# Shaping an antibody Fv against an ArsR/SmtB transcription factor

The starting design is an antibody Fv modelled against an ArsR/SmtB family transcription factor from Alphaproteobacteria. Every structure and outcome here is computed, and none has been checked by experiment.

Target: MRTPNHLVRELEADARAAADLLRVLANEHRLLVLCALRTGELSVGQLAERVGLSQSALSQHLARLRSDRIVSTRRQGQTIFYGIADPDALSLVEALAGVMQRRREGR

Starting design: VH: EVQLQQSGVELVRAGSSVKMSCKASGYTFTKYVMNWVKQRPGQGLEWIGYNDIQRDTTAYNEKFKGKTTLTVDKSSSTAYMQLRSLTSEDSAVYFCARSNSPENPGAFGYWGQGTTLTVSS VL: DIQMTQIPSSLSASLGDRVSISCRASQDVSKFFNWYQQKPDGTIKLLIYFASNLQSGVPSRFSGSGSGTDYSLTISNLEQEDIATYFCQQFNKKPRTFGGGTKLEIK

The predicted pose of the binder on its target:
Amino acid sequence: MRTPNHLVRELEADARAAADLLRVLANEHRLLVLCALRTGELSVGQLAERVGLSQSALSQHLARLRSDRIVSTRRQGQTIFYGIADPDALSLVEALAGVMQRRREGR
Amino acid sequence: EVQLQQSGVELVRAGSSVKMSCKASGYTFTKYVMNWVKQRPGQGLEWIGYNDIQRDTTAYNEKFKGKTTLTVDKSSSTAYMQLRSLTSEDSAVYFCARSNSPENPGAFGYWGQGTTLTVSS
Amino acid sequence: DIQMTQIPSSLSASLGDRVSISCRASQDVSKFFNWYQQKPDGTIKLLIYFASNLQSGVPSRFSGSGSGTDYSLTISNLEQEDIATYFCQQFNKKPRTFGGGTKLEIK
Repeated sequence: MRTPNHLVRELEADARAAADLLRVLANEHRLLVLCALRTGELSVGQLAERVGLSQSALSQHLARLRSDRIVSTRRQGQTIFYGIADPDALSLVEALAGVMQRRREGR
Repeated sequence: EVQLQQSGVELVRAGSSVKMSCKASGYTFTKYVMNWVKQRPGQGLEWIGYNDIQRDTTAYNEKFKGKTTLTVDKSSSTAYMQLRSLTSEDSAVYFCARSNSPENPGAFGYWGQGTTLTVSS
Repeated sequence: DIQMTQIPSSLSASLGDRVSISCRASQDVSKFFNWYQQKPDGTIKLLIYFASNLQSGVPSRFSGSGSGTDYSLTISNLEQEDIATYFCQQFNKKPRTFGGGTKLEIK
């Protein structure tokens, strides 16, 4: 379904904000983090295992995601869990997954 | 402790404007989002909009664009809501509500006591 | 706008009872969903955030569950202080919207 013209004009007006959001998501490891968190919270150790990074390498990506409010933390005992806090980020990840599926199938 | 102290009861004439305040204390004002919510007597809650103080941006529920202006004064840690062209439909209790954490702006973790506005003809 | 339908609109229960309040969103809100309590004096507090996370300081007799479009708040071992109106809220999509409320009385 085509995007209505009035929505495209509104996106043009929001171009800086849209680019800022895309810039945060434009990283392979940050995308993998969001994919892992799509269905629920994970600890830092679980994320490192799922993404295939050391915890130290992962920490820079998590810090960026936290500062832009893409993810939030919750403490339970000695464990810190991460979860997606931004519904727009989740929506974009879902949309991107759909686009990549279409590209793969439309070969 | 987090406190949001709202300004007192307002009784105003239809057609005029009013500006109410929400003074914050007990936390770093500039790290959070301040929301405003309307509650008419015996009715539910309506989200009006917010000031994202950290990002210096403002968002409105489309229903309240043109009716409201949301501002902040960082030096006094105070958020303001101005309502213009008042009608009886604007009679309600108005709450300010701070985001639950800097990372979770979608949950309203702390609420002011509310300001009651009565618009008379 | 996402419509939020709460059922029941009011209920009366005895001290010690277990009650549940339902909230249905007109579209998937992906657990970007909160519960609030408004006491008779008008004061409001957050009870549950992200559908199931208990806010600090809220008694463990409160719990939230649900996914997609259907969510519930459960209160076990009702106490006198639980006399209040309960509101659901989604923040998956702007404008943020609330349910119509459920007024709880103790008989």

Binder residues carry H: or L: for the heavy or light chain, while target residues have no prefix. Numbering is sequential along each chain.

The heavy chain gathers around the target's Arg69. H:Asp52 forms a salt bridge with it, H:Gln54 and the H:Pro102 backbone hydrogen-bond to it, and H:Pro105 and the like-charged H:Arg55 lie against it. H:Glu103 pairs with Arg66. In the light chain, L:Phe32 covers Ile84, Ala85, Asp86, Pro87 and Leu90, L:Phe50 rests on Ala85, and L:Asn53 meets Arg74.

Each design mutates the template, meaning the best design so far, and is compared with it.

## 1. H:E103D + L:S30G

What happens when a CDR-H3 acid shortens and a CDR-L1 serine becomes glycine?

Result: The design ranks better and becomes the template. H:Asp103 keeps the Arg66 salt bridge and the hydrogen bond to the Thr73 backbone, but loses the bond to that residue's side chain. L:Gly30 gives up a faint touch on Leu90. These contacts do not explain the gain.

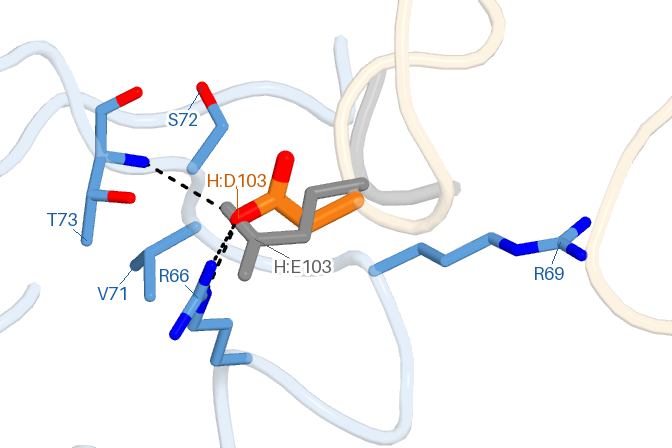
H:E103D near Arg66, Ser72 and Thr73, with the old side chain gray, the new one orange and target residues blue. Each close-up shows one of several predicted models, with close polar atoms joined by dashes; some don't hold up in repeat predictions, and the text doesn't count them.

## 2. H:P102I + L:N53G

How does isoleucine in CDR-H3 fare alongside glycine in CDR-L2?

Result: The pair is predicted to be severely damaging. In the template, the H:Pro102 backbone bonds to Arg69, while L:Asn53 hydrogen-bonds to Glu41 and leans on Arg74. The variant cannot be placed reliably, perhaps because both mutations loosen their loops.

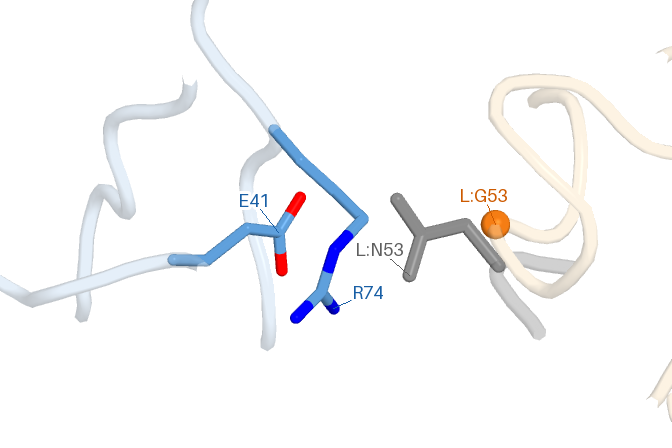
L:N53G beside the target's Glu41 and Arg74.

## 3. H:R55E + L:F32S

What if a CDR-H2 charge reverses while a CDR-L1 ring becomes serine?

Result: The design ranks far worse, with no dependable model of the complex. Glutamate might suit Arg69 better than H:Arg55 does, but serine probably cannot replace the ring's packing on Ala85, Asp86, Pro87 and Leu90.

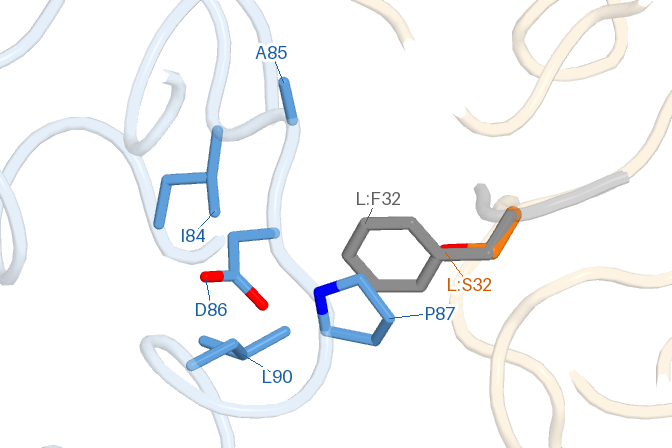
L:F32S overlaid on the template's pose, near Ala85, Pro87 and Leu90.

## 4. H:D103E + L:N53D

What follows from restoring the CDR-H3 glutamate and adding an acid to CDR-L2?

Result: Together they are predicted to diminish binding sharply. H:Glu103 still lies against Arg66 and Ser72, but the salt bridge and Thr73 bond disappear. L:Asp53 leaves Arg74 and confronts Glu41 with a like charge where asparagine offers a hydrogen bond. Since H:Glu103 forms its salt bridge in the starting design, this repulsion is the likelier cause.

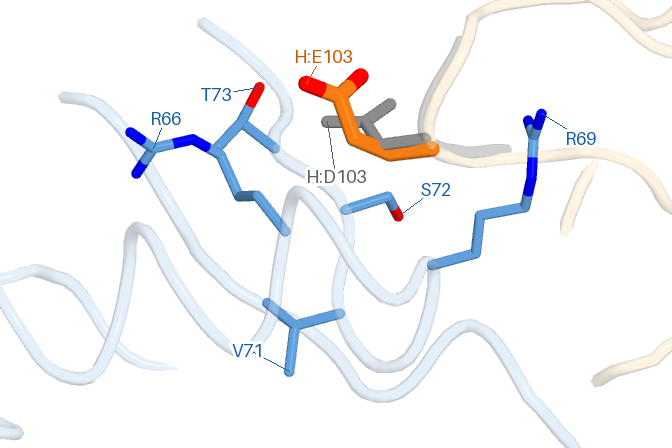
H:D103E among the target's Arg66, Ser72 and Thr73.

## 5. H:R55Q + L:F32T

How do neutral glutamine and branched threonine serve at these sites?

Result: The combination is predicted to be strongly deleterious, and its placement is uncertain. Glutamine removes a positive charge near Arg69, but threonine seems too small for the patch under L:Phe32.

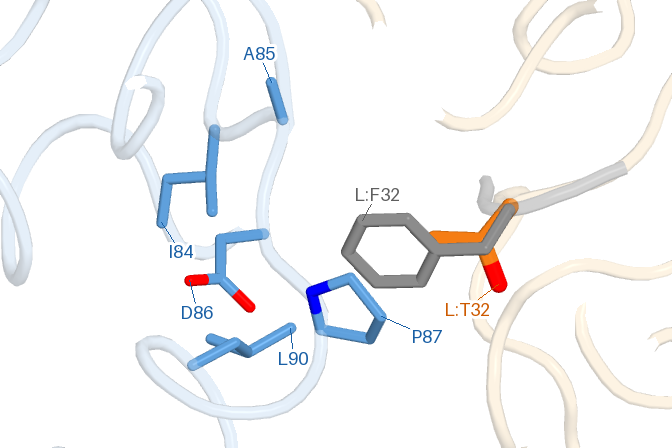
L:F32T superimposed on the template's pose, by Ala85, Pro87 and Leu90.

## 6. L:N53G + L:N92Y

What does the CDR-L2 glycine do when paired with tyrosine in CDR-L3?

Result: This design ranks far worse and finds no convincing position. L:Asn92 only grazes Pro87, whereas L:Asn53 engages Glu41 and Arg74. Design 2 shares the glycine, which casts suspicion on it without isolating it.

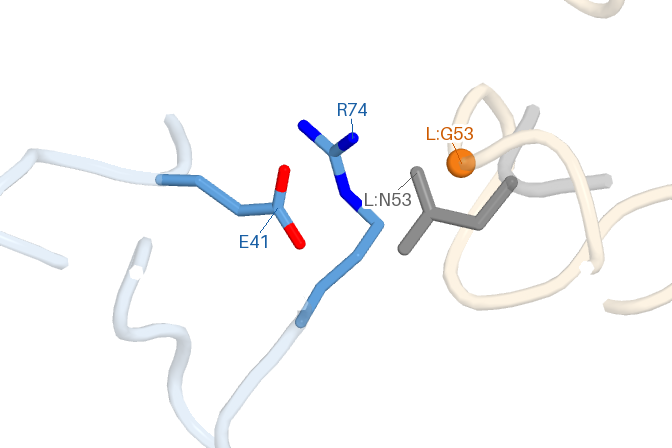
L:N53G with the target's Glu41 and Arg74.

## 7. L:F91T + L:N92G

What comes of shrinking neighbouring side chains in CDR-L3?

Result: The mutations are predicted to be damaging. Both positions still brush Pro87, but L:Thr91 loses the ring's slight contact with Ala85. So small a change explains little, though the loop may lose internal support.

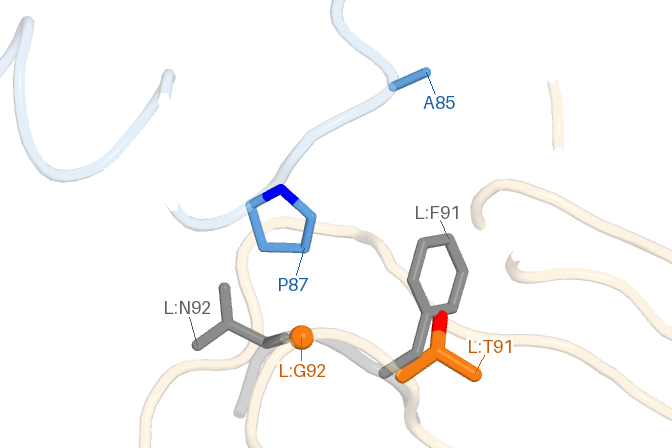
L:F91T + L:N92G next to Ala85 and Pro87.

## 8. L:Y49T + L:N53E

How does the Arg74 region receive a framework threonine and a CDR-L2 glutamate?

Result: They are predicted to destabilize the complex greatly, leaving no trustworthy arrangement. L:Tyr49 only skims Arg74 in the template. Glutamate could attract that arginine, but it replaces the hydrogen-bond partner of Glu41 with a charge that may repel it.

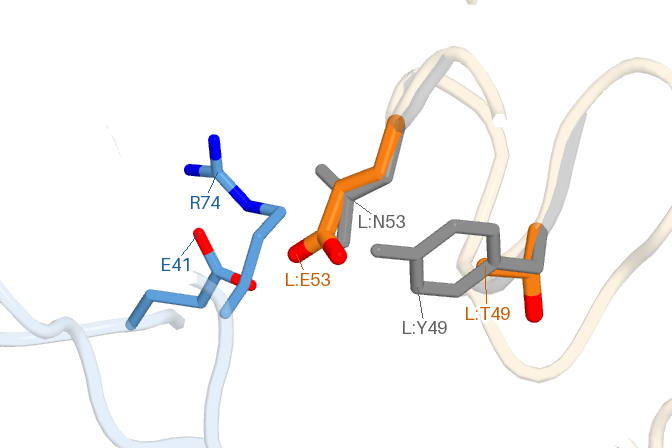
L:Y49T + L:N53E laid over the template's pose, with Glu41 and Arg74.

## 9. H:D52E + L:F50W

What if an acid and a ring each grow while keeping their character?

Result: The design ranks far worse and cannot be positioned with confidence. The H:Asp52 salt bridge to Arg69 may need the shorter reach, or tryptophan may crowd the spot where L:Phe50 meets Ala85.

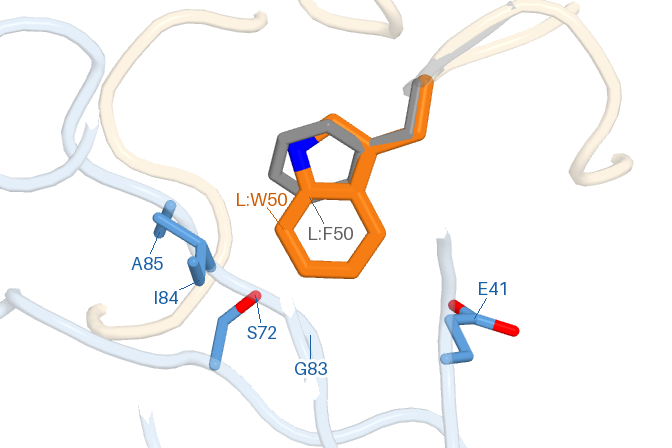
L:F50W set onto the template's pose, near Glu41, Ser72 and Ala85.

## 10. L:F50H + L:N92F

How does a more polar ring in CDR-L2 combine with a new ring in CDR-L3?

Result: The pair is predicted to diminish binding. L:Phe92 turns a glancing contact with Pro87 into real packing, but L:His50 only brushes Ser72, Ile84 and Ala85. Losing firm contact with Ala85 may outweigh the gain.

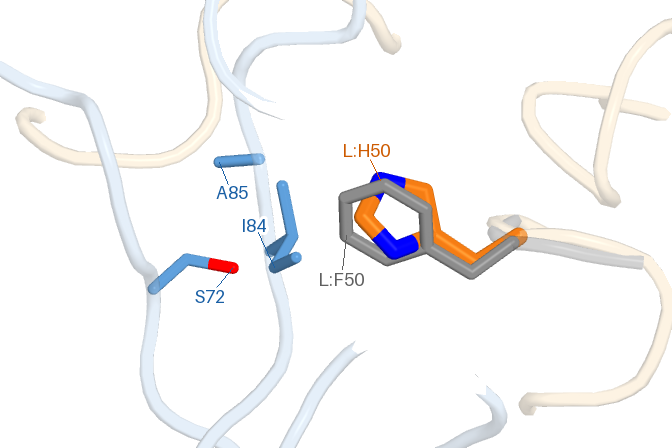
L:F50H beside Ser72, Ile84 and Ala85.

## 11. H:Y32D + L:F32V

What happens when the first CDR of each chain exchanges an aromatic residue?

Result: The change is predicted to be highly deleterious, and no reliable complex emerges. H:Tyr32 has no lasting target contact, so the loss of L:Phe32 packing is the readier explanation, although the new acid may contribute.

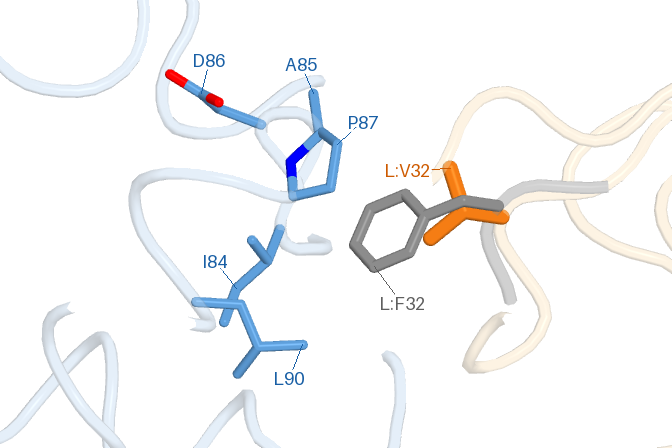
L:F32V overlaid on the template's pose, facing Ala85, Pro87 and Leu90.

## 12. H:P105V + L:K93R

What about valine for a CDR-H3 proline, with arginine for a CDR-L3 lysine?

Result: This is predicted to be advantageous, and both mutations join the template. H:Val105 rests against Arg69 as proline does, and neither L:Lys93 nor L:Arg93 holds a target contact. H:Asp103 even loses its bond to the Thr73 backbone, so the contacts leave the improvement unexplained.

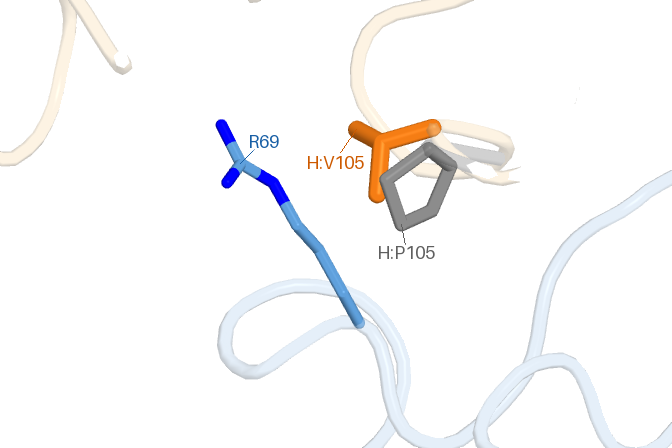
H:P105V against the target's Arg69.

## 13. H:V33E + L:N92L

How do an acid near Arg69 and a leucine near Pro87 fare?

Result: The design ranks far worse, with no credible placement. H:Val33 and L:Asn92 make only marginal contact with Arg69 and Pro87, respectively, so lost contacts explain little. One possibility is that glutamate disturbs the groups already surrounding Arg69.

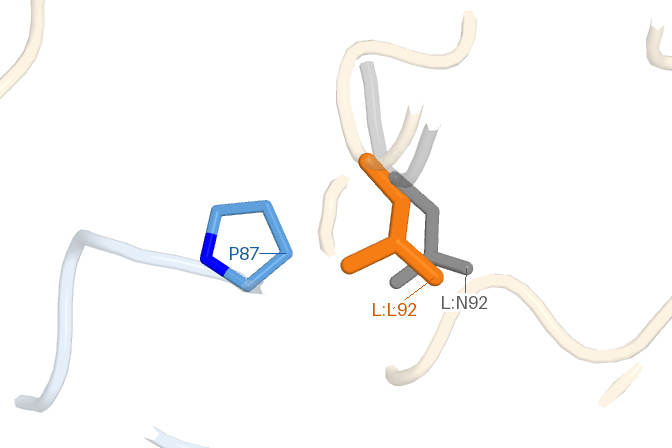
L:N92L superimposed on the template's pose, beside Pro87.

## 14. H:D103W + H:N104H

What do adjacent aromatic side chains do in CDR-H3?

Result: They are predicted to destabilize the complex severely, and its geometry is unresolved. Tryptophan cannot reproduce the H:Asp103 salt bridge with Arg66 and may be too bulky beside Ser72. H:Asn104 only grazes Ser72, and histidine's share is unknown.

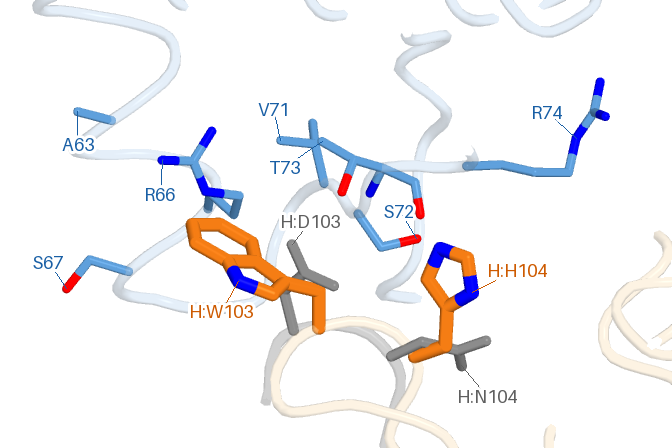
H:D103W + H:N104H laid over the template's pose, near Arg66, Ser72 and Thr73.

## 15. L:F32I + L:Y49R

What if isoleucine and arginine replace light-chain rings?

Result: The pair is predicted to be very damaging and yields no dependable fit. Isoleucine is hydrophobic but lacks the flat face of L:Phe32. L:Tyr49 now lies against Arg74, where another arginine may be repelled.

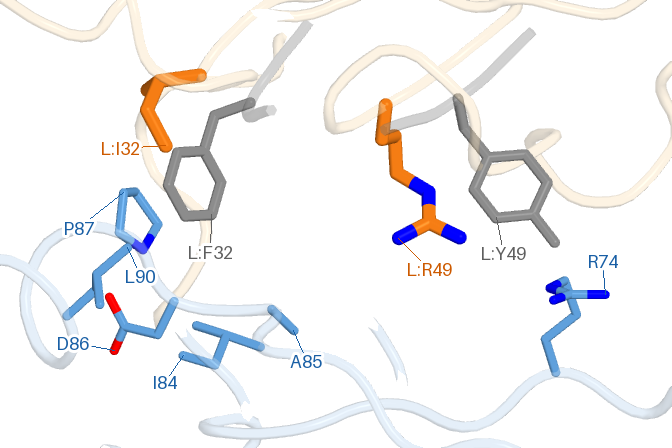
L:F32I + L:Y49R with Arg74, Ala85, Pro87 and Leu90.

## 16. L:G30R

What does a long, positive side chain do in place of the CDR-L1 glycine?

Result: It is predicted to boost binding and enters the template. Where glycine has no stable contact, L:Arg30 forms a salt bridge with Glu94, hydrogen-bonds to Ser91 and the Pro87 backbone, and lies along Leu90. L:Phe32 also gains packing with Ile84, and L:Phe91 with Pro87. Arginine's hydrocarbon stem and charged tip appear to match this helix face.

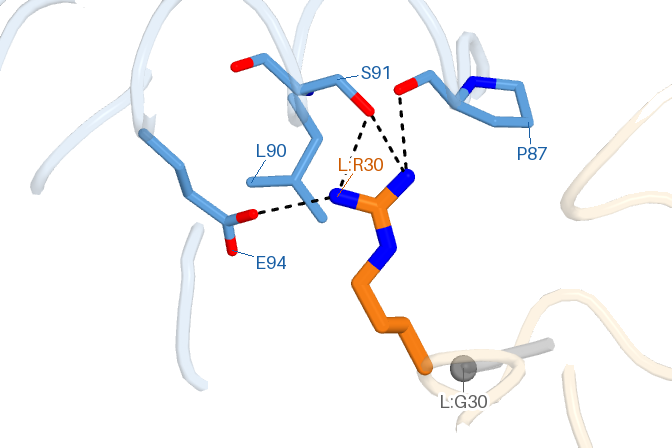
L:G30R alongside Pro87, Leu90, Ser91 and Glu94.

## 17. L:F32G

With that arginine present, what happens when the nearby ring becomes glycine?

Result: The design ranks far worse. Packing across Ile84 to Pro87 and Leu90 dwindles to a touch on Pro87. L:Arg30 loses its Pro87, Leu90 and Glu94 interactions, instead pairing with Asp88 and resting on Ser91, while L:Tyr49 bonds to Glu41. This lone mutation ties the loss to the ring's removal and suggests that it also helps position the arginine.

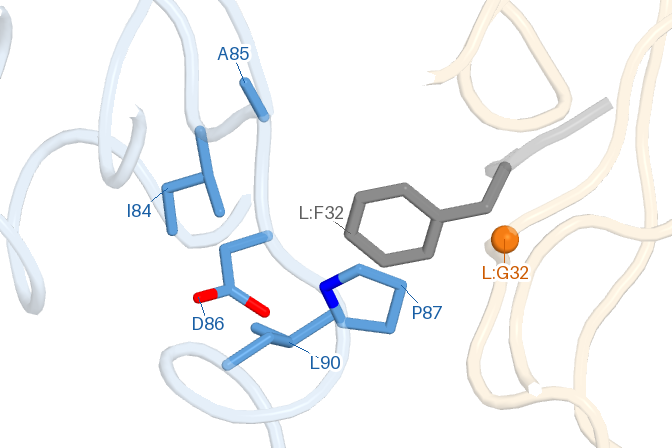
L:F32G opposite Ile84, Ala85, Asp86, Pro87 and Leu90.

## What the target wants

Design 16 is the best overall, carrying H:E103D + H:P105V + L:S30R + L:K93R relative to the start. It ranks far better than the starting design, and its interface is predicted with confidence.

Final design: VH: EVQLQQSGVELVRAGSSVKMSCKASGYTFTKYVMNWVKQRPGQGLEWIGYNDIQRDTTAYNEKFKGKTTLTVDKSSSTAYMQLRSLTSEDSAVYFCARSNSPDNVGAFGYWGQGTTLTVSS VL: DIQMTQIPSSLSASLGDRVSISCRASQDVRKFFNWYQQKPDGTIKLLIYFASNLQSGVPSRFSGSGSGTDYSLTISNLEQEDIATYFCQQFNRKPRTFGGGTKLEIK

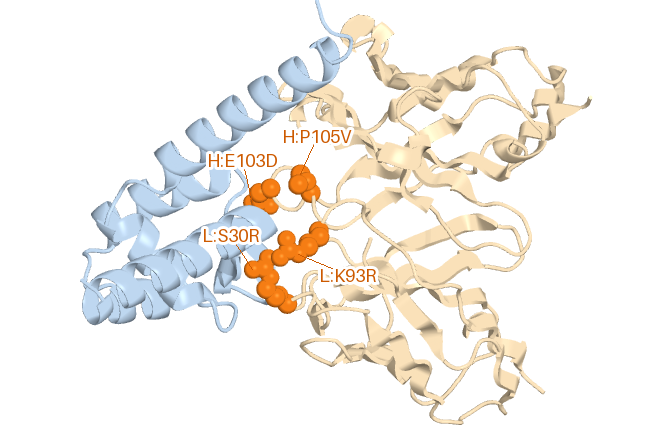
The final complex, with the target pale blue, the binder pale orange and side chains that differ from the start as orange spheres.

On the light chain, the predictions favor a broad ring, L:Phe32, over the Ile84 to Leu90 patch, and a long cation, L:Arg30, reaching Glu94. Single mutations support both. Paired mutations suggest keeping hydrophobic L:Phe50 on Ala85, aromatic L:Tyr49 by Arg74, and neutral, hydrogen-bonding L:Asn53 beside Glu41.

On the heavy chain, they favor short acids facing the arginines, H:Asp52 for Arg69 and H:Asp103 for Arg66, with H:Gln54, H:Pro102 and H:Val105 also surrounding Arg69. H:Arg55, despite its charge, bonds to the Ser67 and Asp68 backbones.

The predictions argue against shrinking L:Phe32 and, less directly, against acids or glycine replacing L:Asn53, bulk replacing H:Asp103, and further acids near Arg69.